Biochemist: The target is a BsuPI domain-containing protein of the intracellular proteinase inhibitor family, from unclassified Gemmatimonadota. Its site is a set of strands and adjoining loops, and the binder is an antibody Fv.

Target sequence: MAIRLPVLLLLAAFMTDTACSHRRRPASLSEPPADVTLQVTNHNFLDVTVFVLYDGQRMRMGLATGSSTQSFTIPGRLVAQSHDIMLLGDPIGSSERVRTQLFTVHPGQRIEWTLETDLRQSSVGVY

Starting binder: VH: EVQLVESGAEVKKPGSSVKVSCKASGYTFSKYVVHWVRQAPGQGLEWMGGITTVLDLTYYAQKFQGRVTITADESTSTAYMELSSLRSEDTAVYYCARNRVTGNDAFDVWGQGTTVTVSS VL: QSALTQPASVSGSLGQSVTISCTGTSSDIGGGGFVSWYQQHPGKAPNLMIYESKRASGVSNRFSGSKSGNTASLTISGLQAEDEADYYCSSYSDGNQYVFGGGTKLTVL

Co-folded model of the target and the binder:
Amino acid sequence: MAIRLPVLLLLAAFMTDTACSHRRRPASLSEPPADVTLQVTNHNFLDVTVFVLYDGQRMRMGLATGSSTQSFTIPGRLVAQSHDIMLLGDPIGSSERVRTQLFTVHPGQRIEWTLETDLRQSSVGVY
Amino acid sequence: EVQLVESGAEVKKPGSSVKVSCKASGYTFSKYVVHWVRQAPGQGLEWMGGITTVLDLTYYAQKFQGRVTITADESTSTAYMELSSLRSEDTAVYYCARNRVTGNDAFDVWGQGTTVTVSS
Amino acid sequence: QSALTQPASVSGSLGQSVTISCTGTSSDIGGGGFVSWYQQHPGKAPNLMIYESKRASGVSNRFSGSKSGNTASLTISGLQAEDEADYYCSSYSDGNQYVFGGGTKLTVL
């Protein structure tokens, strides 16, 4: 039965923790843009170096190894500043590149890029 | 069989609008961008814009911004191009063509072309 | 569209080779642009021949594409009468913009 008094004390402690510990910043200063997840499923045998092109610049994301799925993180602040990106894949041991159109991405979205053995048949989706 | 089939020829007066359709068949519509390219008599090819549904993306050549509207209906696999405020200089053959949303193949399949004649 | 420069015409005799040039900027061709080539016979839609350095499906191995600096080249070897057509280069560059060259009329013989 101390539970009803403890429930009131727990609510007061809960409320006191919330009230005691926080002066809230303006929401815009305390909420950084959510990152974008880029999932690359590489069905090709060659390792593919993955780049994000934005605002005339080029960011190397890393290597999507052959016959694997690799996830990369595109910083939310990047896509909040520059909404339009292009994905570029550069296979190691081949001069044939693969890319997407330049398209809009928003913070918190997920991109799925599937690279096929014939890179020209690759697919992309945004969720 | 992959095909792009365009609507029939049009004769228009200056100041009016034309809407050309491009019906796609034989492939997954959302995996491709449908583009519009025109060719005036005796002239070269001129890109106008494109649309794809998978990326929710429509884009236009700067020359046509504000006069052209490109739309698509994925349920019927059909793209549309509407050109407004027509002038005699808009007399041309209007092609639709496709490329892959990723892989970035060039325009590998073309429609047969739609002749639009703008005359007073 | 003015970003890609092609010669207005090129000629060659049956069995010879010709090269058609396409010159642009570093953003159109030299840096990261993807270059394609199209053949167009009179009254017909353009037909994709080359994208980057690869032949489109069904295109004869007499057609090849290359790129050096800000210039892309289409080479047609063993010229045949049917090769007489207009040829266009194109590129995809910044801002989802596609551009075509002005076209080159190939005359055989």
């Amino acid at each position: 039965m101390a539970i009803r008094l403890p429930v009131l004390l727990l609510l007061a402690a809960f409320m006191t923790d919330t009230a005691c510990s926080h002066r809230r910043r303006p929401a815009s200063l305390s909420e950084p843009p959510a990152d974008v997840t880029l999932q690359v499923t590489n069905h090709n045998f060659l390792d593919v170096t993955v780049f994000v092109l934005y605002d005339g610049q080029r960011m190397r994301m890393g290597l999507a190894t052959g016959s694997s799925t690799q996830s990369f993180t595109i910083p939310g602040r990047l896509v909040a500043q520059s909404h339009d990106i292009m994905l570029l894949g550069d296979p190691i041991g081949s001069s044939e590149r693969v890319r997407t159109q330049l398209f809009t991405v928003h913070p918190g979205q997920r991109i799925e890029w599937t690279l096929e053995t014939d890179l020209r048949q690759s697919s992309v989706g945004v969720y | 069989e992959v095909q792009l089939v365009e609507s029939g020829a049009e004769v228009k007066k200056p100041g009016s609008s034309v809407k050309v359709s491009c019906k796609a068949s034989g492939y997954t519509f959302s995996k491709y961008v449908v583009h519009w390219v025109r060719q005036a008599p005796g002239q070269g090819l001129e890109w106008m814009g494109g649309i794809t549904t998978v990326l929710d993306l429509t884009y236009y050549a700067q020359k046509f911004q504000g006069r052209v509207t490109i739309t698509a209906d994925e349920s019927t696999s059909t793209a549309y191009m509407e050109l407004s405020s027509l002038r005699s200089e808009d007399t041309a053959v209007y092609y639709c063509a496709r490329n892959r949303v990723t892989g970035n193949d060039a325009f590998d399949v073309w429609g047969q072309g739609t002749t639009v004649t703008v005359s007073s | 569209q003015s970003a890609l420069t092609q010669p207005a015409s090129v000629s060659g005799s049956l069995g010879q080779s010709v090269t058609i040039s396409c010159t642009g900027t570093s953003s159109d061709i030299g840096g990261g642009g993807f270059v394609s080539w199209y053949q167009q016979h009179p009254g017909k839609a353009p037909n994709l021949m080359i994208y980057e350095s690869k032949r489109a499906s069904g295109v004869s191995n007499r057609f090849s594409g290359s790129k050096s600096g800000n210039t892309a080249s289409l080479t047609i070897s063993g010229l045949q009468a049917e090769d007489e057509a207009d040829y266009y280069c194109s590129s995809y560059s910044d801002g989802n913009q596609y551009v075509f060259g002005g076209g080159t009329k190939l005359t055989v013989l």

Structural biologist: All the structures and binding effects here are computed, not measured. H: and L: mark the binder's heavy and light chains, numbered sequentially; target residues have no prefix.

Biochemist: Is T to R at position H:102 likely to strengthen binding?

Structural biologist: No, predicted binding is far weaker. H:T102, in CDR-H3, hydrogen-bonds to W113 and the R99 backbone, nestling among T100, W113 and S122 to V124. Arginine yields no reliable pose, probably because it cannot fit there.

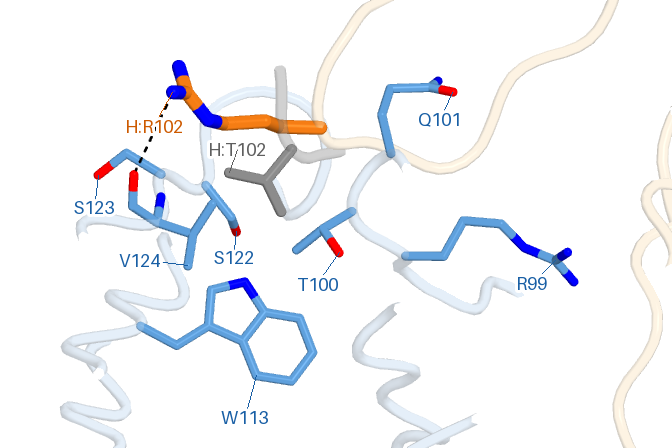
T to R at position H:102 near target T100 and W113, with the old side chain gray, the new one orange and target residues blue. Dashes in these pictures mark polar contacts in a single prediction; only those that persist from model to model count as bonds in the text.

Biochemist: Does G to W at position L:32 leave binding unchanged?

Structural biologist: No, predicted binding goes up. This CDR-L1 glycine only grazes R97, whereas tryptophan lies against L53, R58 and L88, plausibly burying more nonpolar surface. L:Y98 also gains a hydrogen bond to R99. This mutant becomes the current lead.

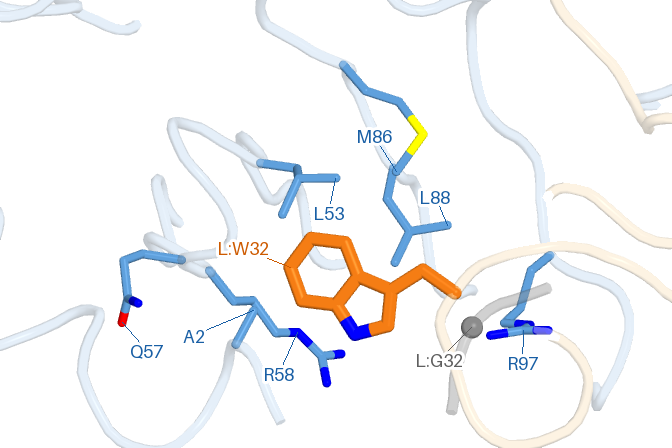
G to W at position L:32, with target L53, R58 and L88.

Biochemist: Could L to S at position H:55, with F to L at position L:34, cost the binder some grip?

Structural biologist: Yes, the modelled grip loosens greatly, with no dependable pose. H:L55 in CDR-H2 rests on F103 and V124, and L:F34 in CDR-L1 on R97 and R99. Smaller side chains may underfill both patches, but I cannot separate their effects.

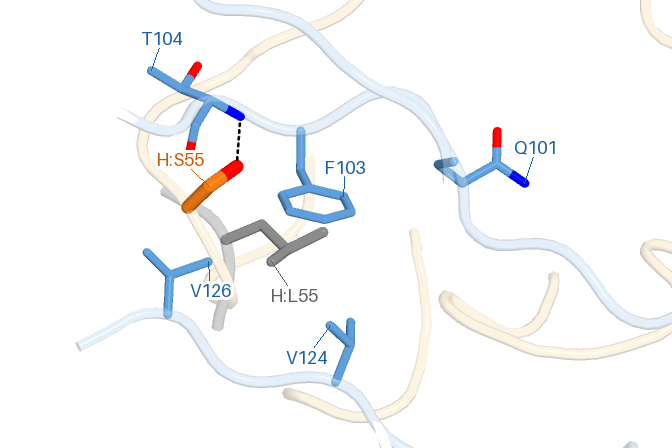
L to S at position H:55, with target F103 and V124.

Biochemist: Does V to L at position H:54 make a stronger binder than the current lead, or a weaker one?

Structural biologist: A far weaker one, as predicted. This CDR-H2 valine skims V124 and G125, and leucine merely brushes V124. The binder shifts, losing the contacts of H:L57 and H:Y59 with Q101 and of L:Y98 with R99. The extra bulk may displace it.

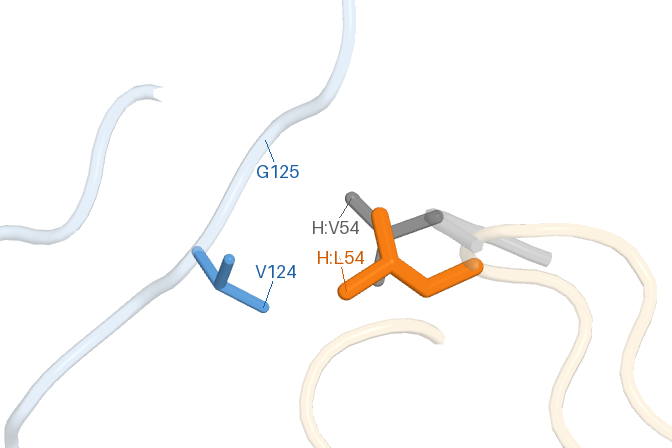
V to L at position H:54, with target V124 and G125.

Biochemist: Can I order L to F at position H:57 plus R to K at position H:100 without losing binding?

Structural biologist: No, binding is expected to drop sharply. At H:57, contact moves from Q101 to L102, F103 and T104. At H:100, lysine gives up arginine's hydrogen bonds to Q121 and S122 for contacts with R120 and Q101. H:N99 gains a bond to Q101, while L:Y98 loses its bond to R99. Either substitution could be responsible.

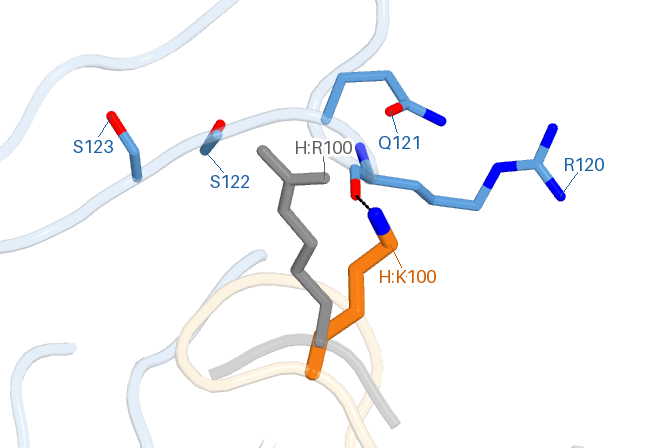
R to K at position H:100, with target R120, Q121 and S122.

Biochemist: Is V to H at position H:54 likely to strengthen binding?

Structural biologist: No, computed binding is much weaker. Histidine improves on valine's glancing contact by meeting V124 and hydrogen-bonding to its backbone, but the binder shifts and L:Y51 loses its bond to R120. Size may again be the problem.

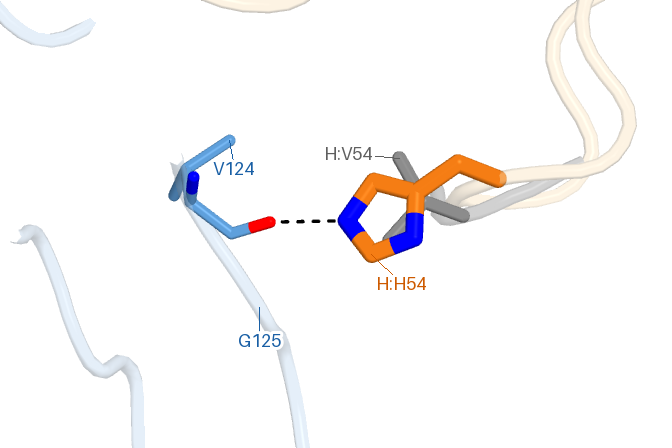
V to H at position H:54, with target V124 and G125.

Biochemist: Does T to I at position H:102, with Y to F at position L:92, leave binding unchanged?

Structural biologist: No, predicted binding falls steeply, and no trustworthy pose emerges. Isoleucine lacks threonine's hydrogen-bonding hydroxyl, a plausible cause. However, L:Y92, which leans on R99 from CDR-L3, loses its hydroxyl too.

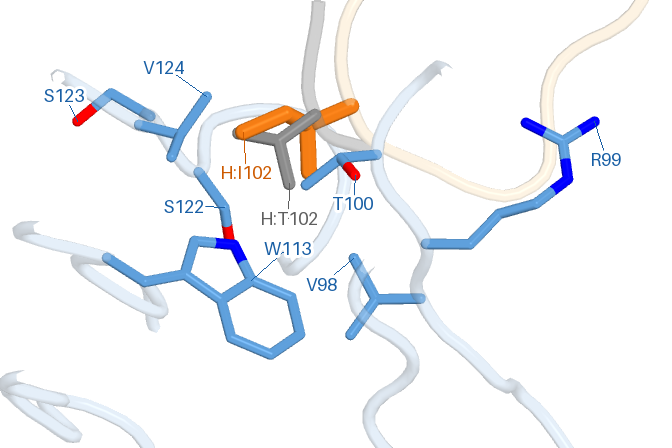
T to I at position H:102, with target R99 and W113.

Biochemist: Could T to R at position H:102 cost any grip now that L:W32 is present?

Structural biologist: Yes, the predicted grip is far looser, again without a reliable pose. The tryptophan apparently cannot make up for losing threonine's close fit.

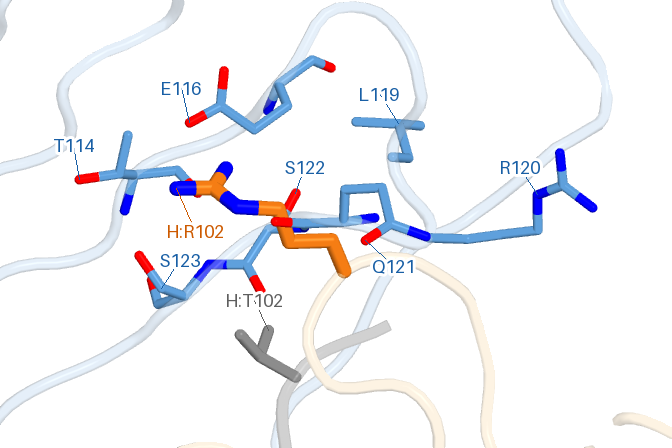
T to R at position H:102, overlaid on the earlier design's pose, with target Q121, S122 and S123.

Biochemist: Which describes L to D at position H:55, stronger or weaker?

Structural biologist: Far weaker, in the prediction. Leucine covers F103 and V124, while aspartate hardly reaches F103 and T104. H:L57 also moves from Q101 to D84 and L102. This greasy patch probably suits a short, charged side chain poorly.

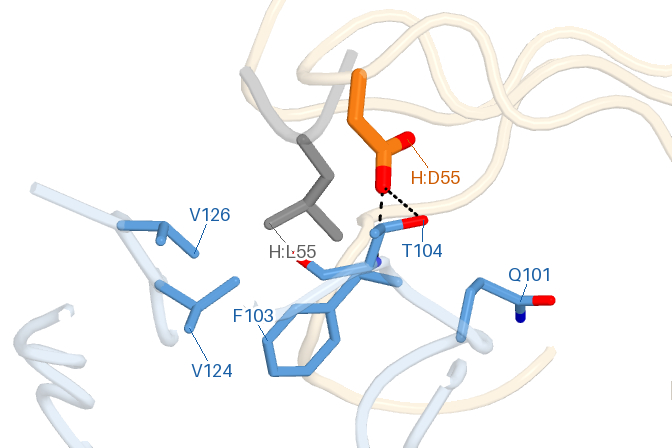
L to D at position H:55, with target F103, T104 and V124.

Biochemist: Can I order R to Q at position H:100 without losing binding?

Structural biologist: Yes, binding is expected to improve. Arginine's bonds to Q121 and S122 go, while glutamine rests against R120 and bonds to Q101 through its own backbone. Removing a positive charge near R120 may ease repulsion. The current lead now carries H:Q100 and L:W32.

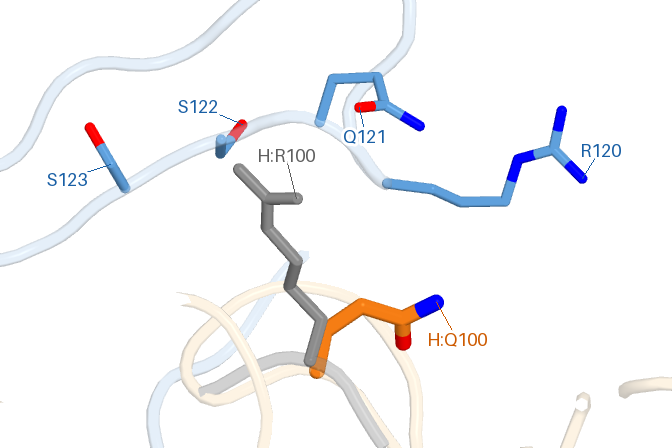
R to Q at position H:100, with target R120 and Q121.

Biochemist: Is V to H at position H:101 likely to strengthen binding?

Structural biologist: No, modelled binding is far weaker, and the pose is uncertain. H:V101 pairs backbone to backbone with Q101 on a target strand, and a bulky ring may disturb that pairing.

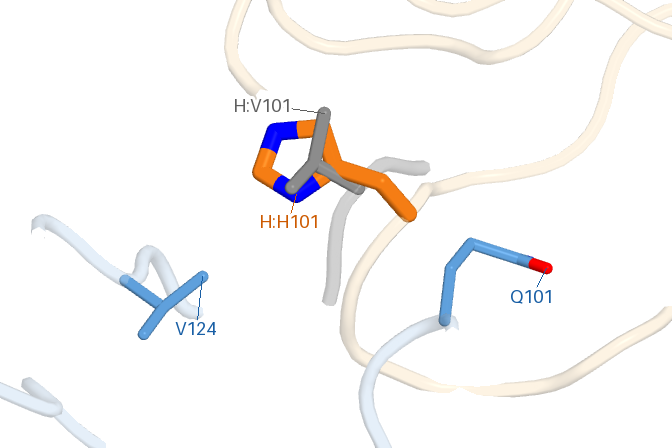
V to H at position H:101, with target Q101 and V124.

Biochemist: Does T to D at position H:102 leave binding unchanged?

Structural biologist: No, predicted binding drops heavily, with no credible pose. Aspartate is close to threonine in size, but burying its charge beside W113 and V124 is probably costly.

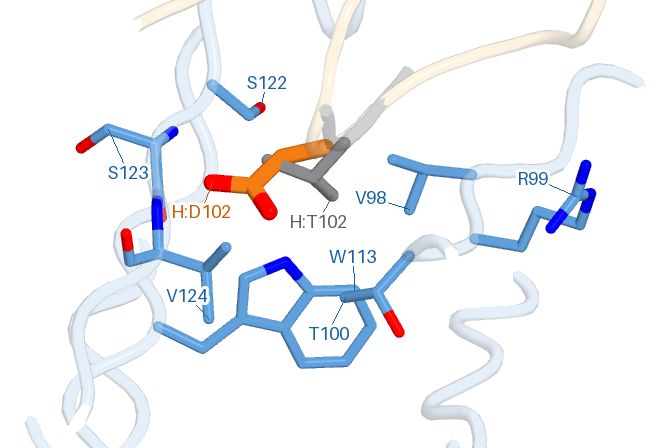
T to D at position H:102, overlaid on the earlier design's pose, with target W113 and V124.

Biochemist: Could Q to F at position H:100, with Y to F at position L:92, loosen the grip?

Structural biologist: Yes, the computed loss is large. Yet H:100 still meets Q101 and R120, and L:92 still meets M86 and R99. The contacts neither explain the loss nor single out a substitution.

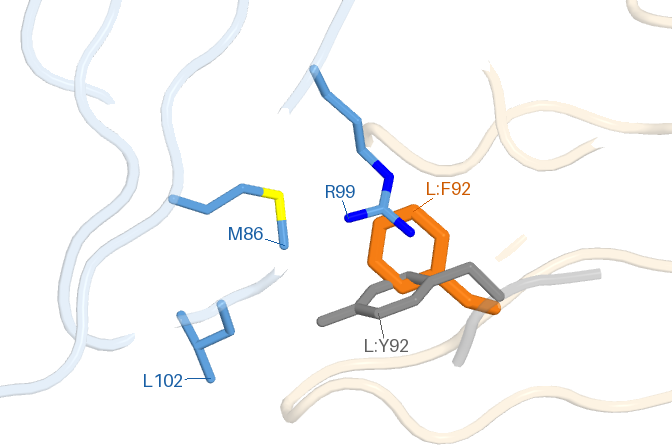
Y to F at position L:92, with target M86 and R99.

Biochemist: Is the mutant with V to L at position H:101 stronger or weaker?

Structural biologist: It is predicted to be much weaker. The backbone bond to Q101 survives, and leucine adds contact with V124. Crowding would fit both this and the histidine result, though the contacts don't establish it.

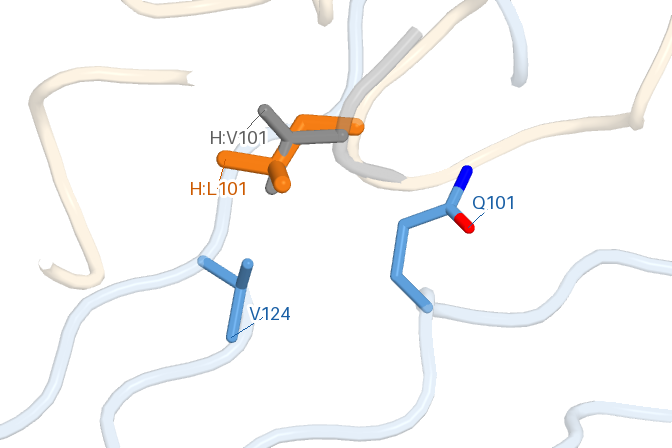
V to L at position H:101, with target Q101 and V124.

Biochemist: Can I order Q to Y at position H:100 without worry?

Structural biologist: No, expect a large drop in binding. Tyrosine keeps glutamine's contacts with Q101 and R120, so they offer no explanation. This substitution comes alone, though, which suggests an aromatic ring is unwelcome here.

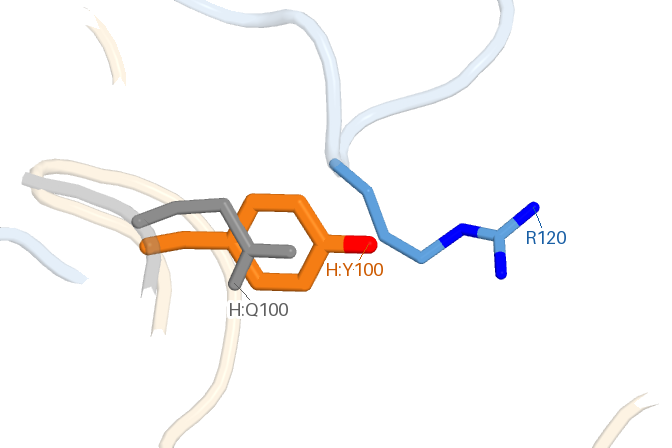
Q to Y at position H:100, with target R120.

Biochemist: Is V to N at position H:54, with L to K at position H:57, likely to strengthen binding?

Structural biologist: Yes, predicted binding improves. Asparagine hydrogen-bonds to the backbone of V124, a residue valine only grazes. Lysine keeps leucine's contact with F103, adding a salt bridge to D84 and a hydrogen bond to T104. H:Y59 also gains contact with L102, and L:N96 a bond to Q101. Both substitutions join the current lead, though neither can be credited alone.

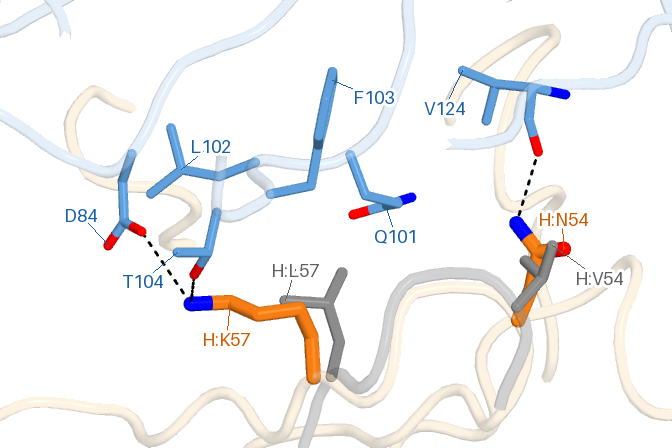
V to N at position H:54 and L to K at position H:57, with target D84, T104 and V124.

Biochemist: Does G to Y at position L:33 leave binding unchanged?

Structural biologist: Yes, predicted binding is about the same. Tyrosine trades glycine's backbone bond to R97 for packing against M86 and R99. Contacts of H:T102 with the R99 backbone, L:W32 with L88 and L:S53 with S95 disappear, so gains and losses may cancel. The current lead keeps glycine.

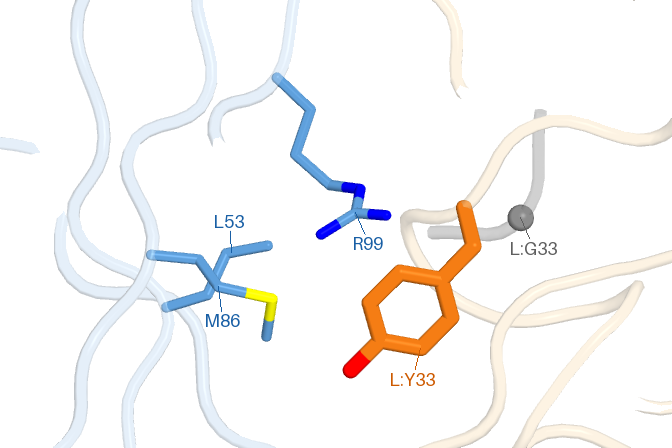
G to Y at position L:33, with target M86 and R99.

Biochemist: Which design ranks best overall?

Structural biologist: The one combining L:W32, H:Q100, H:N54 and H:K57. It is predicted to bind far better than the start, with a confidently modelled interface.

Its sequence: VH: EVQLVESGAEVKKPGSSVKVSCKASGYTFSKYVVHWVRQAPGQGLEWMGGITTNLDKTYYAQKFQGRVTITADESTSTAYMELSSLRSEDTAVYYCARNQVTGNDAFDVWGQGTTVTVSS VL: QSALTQPASVSGSLGQSVTISCTGTSSDIGGWGFVSWYQQHPGKAPNLMIYESKRASGVSNRFSGSKSGNTASLTISGLQAEDEADYYCSSYSDGNQYVFGGGTKLTVL

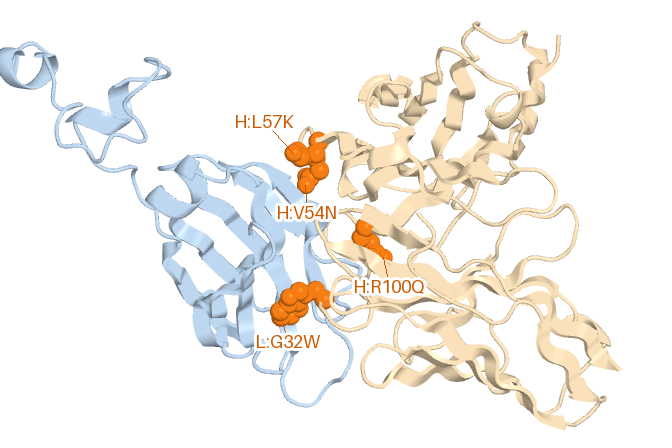
The whole final complex, with the target pale blue, the binder pale orange and side chains that differ from the start as orange spheres.

Biochemist: So what does this target want from a binder?

Structural biologist: The predictions favor a CDR-H3 whose backbone pairs with Q101 and R99 through H:V101 and H:G103, with a small, hydroxyl-bearing threonine at H:102 and neutral glutamine at H:100. They favor hydrophobic leucine at H:55 against F103, and a broad tryptophan ring at L:32 against L53, R58 and L88. Compact, polar H:N54 and positive H:K57 are favored as a pair. L:F34 and L:Y92 pack around R99, though their individual importance is unresolved.

They disfavor charge at H:102, larger side chains at H:101, aromatics at H:100, aspartate at H:55, and leucine or histidine at H:54, even where the replacement adds a contact.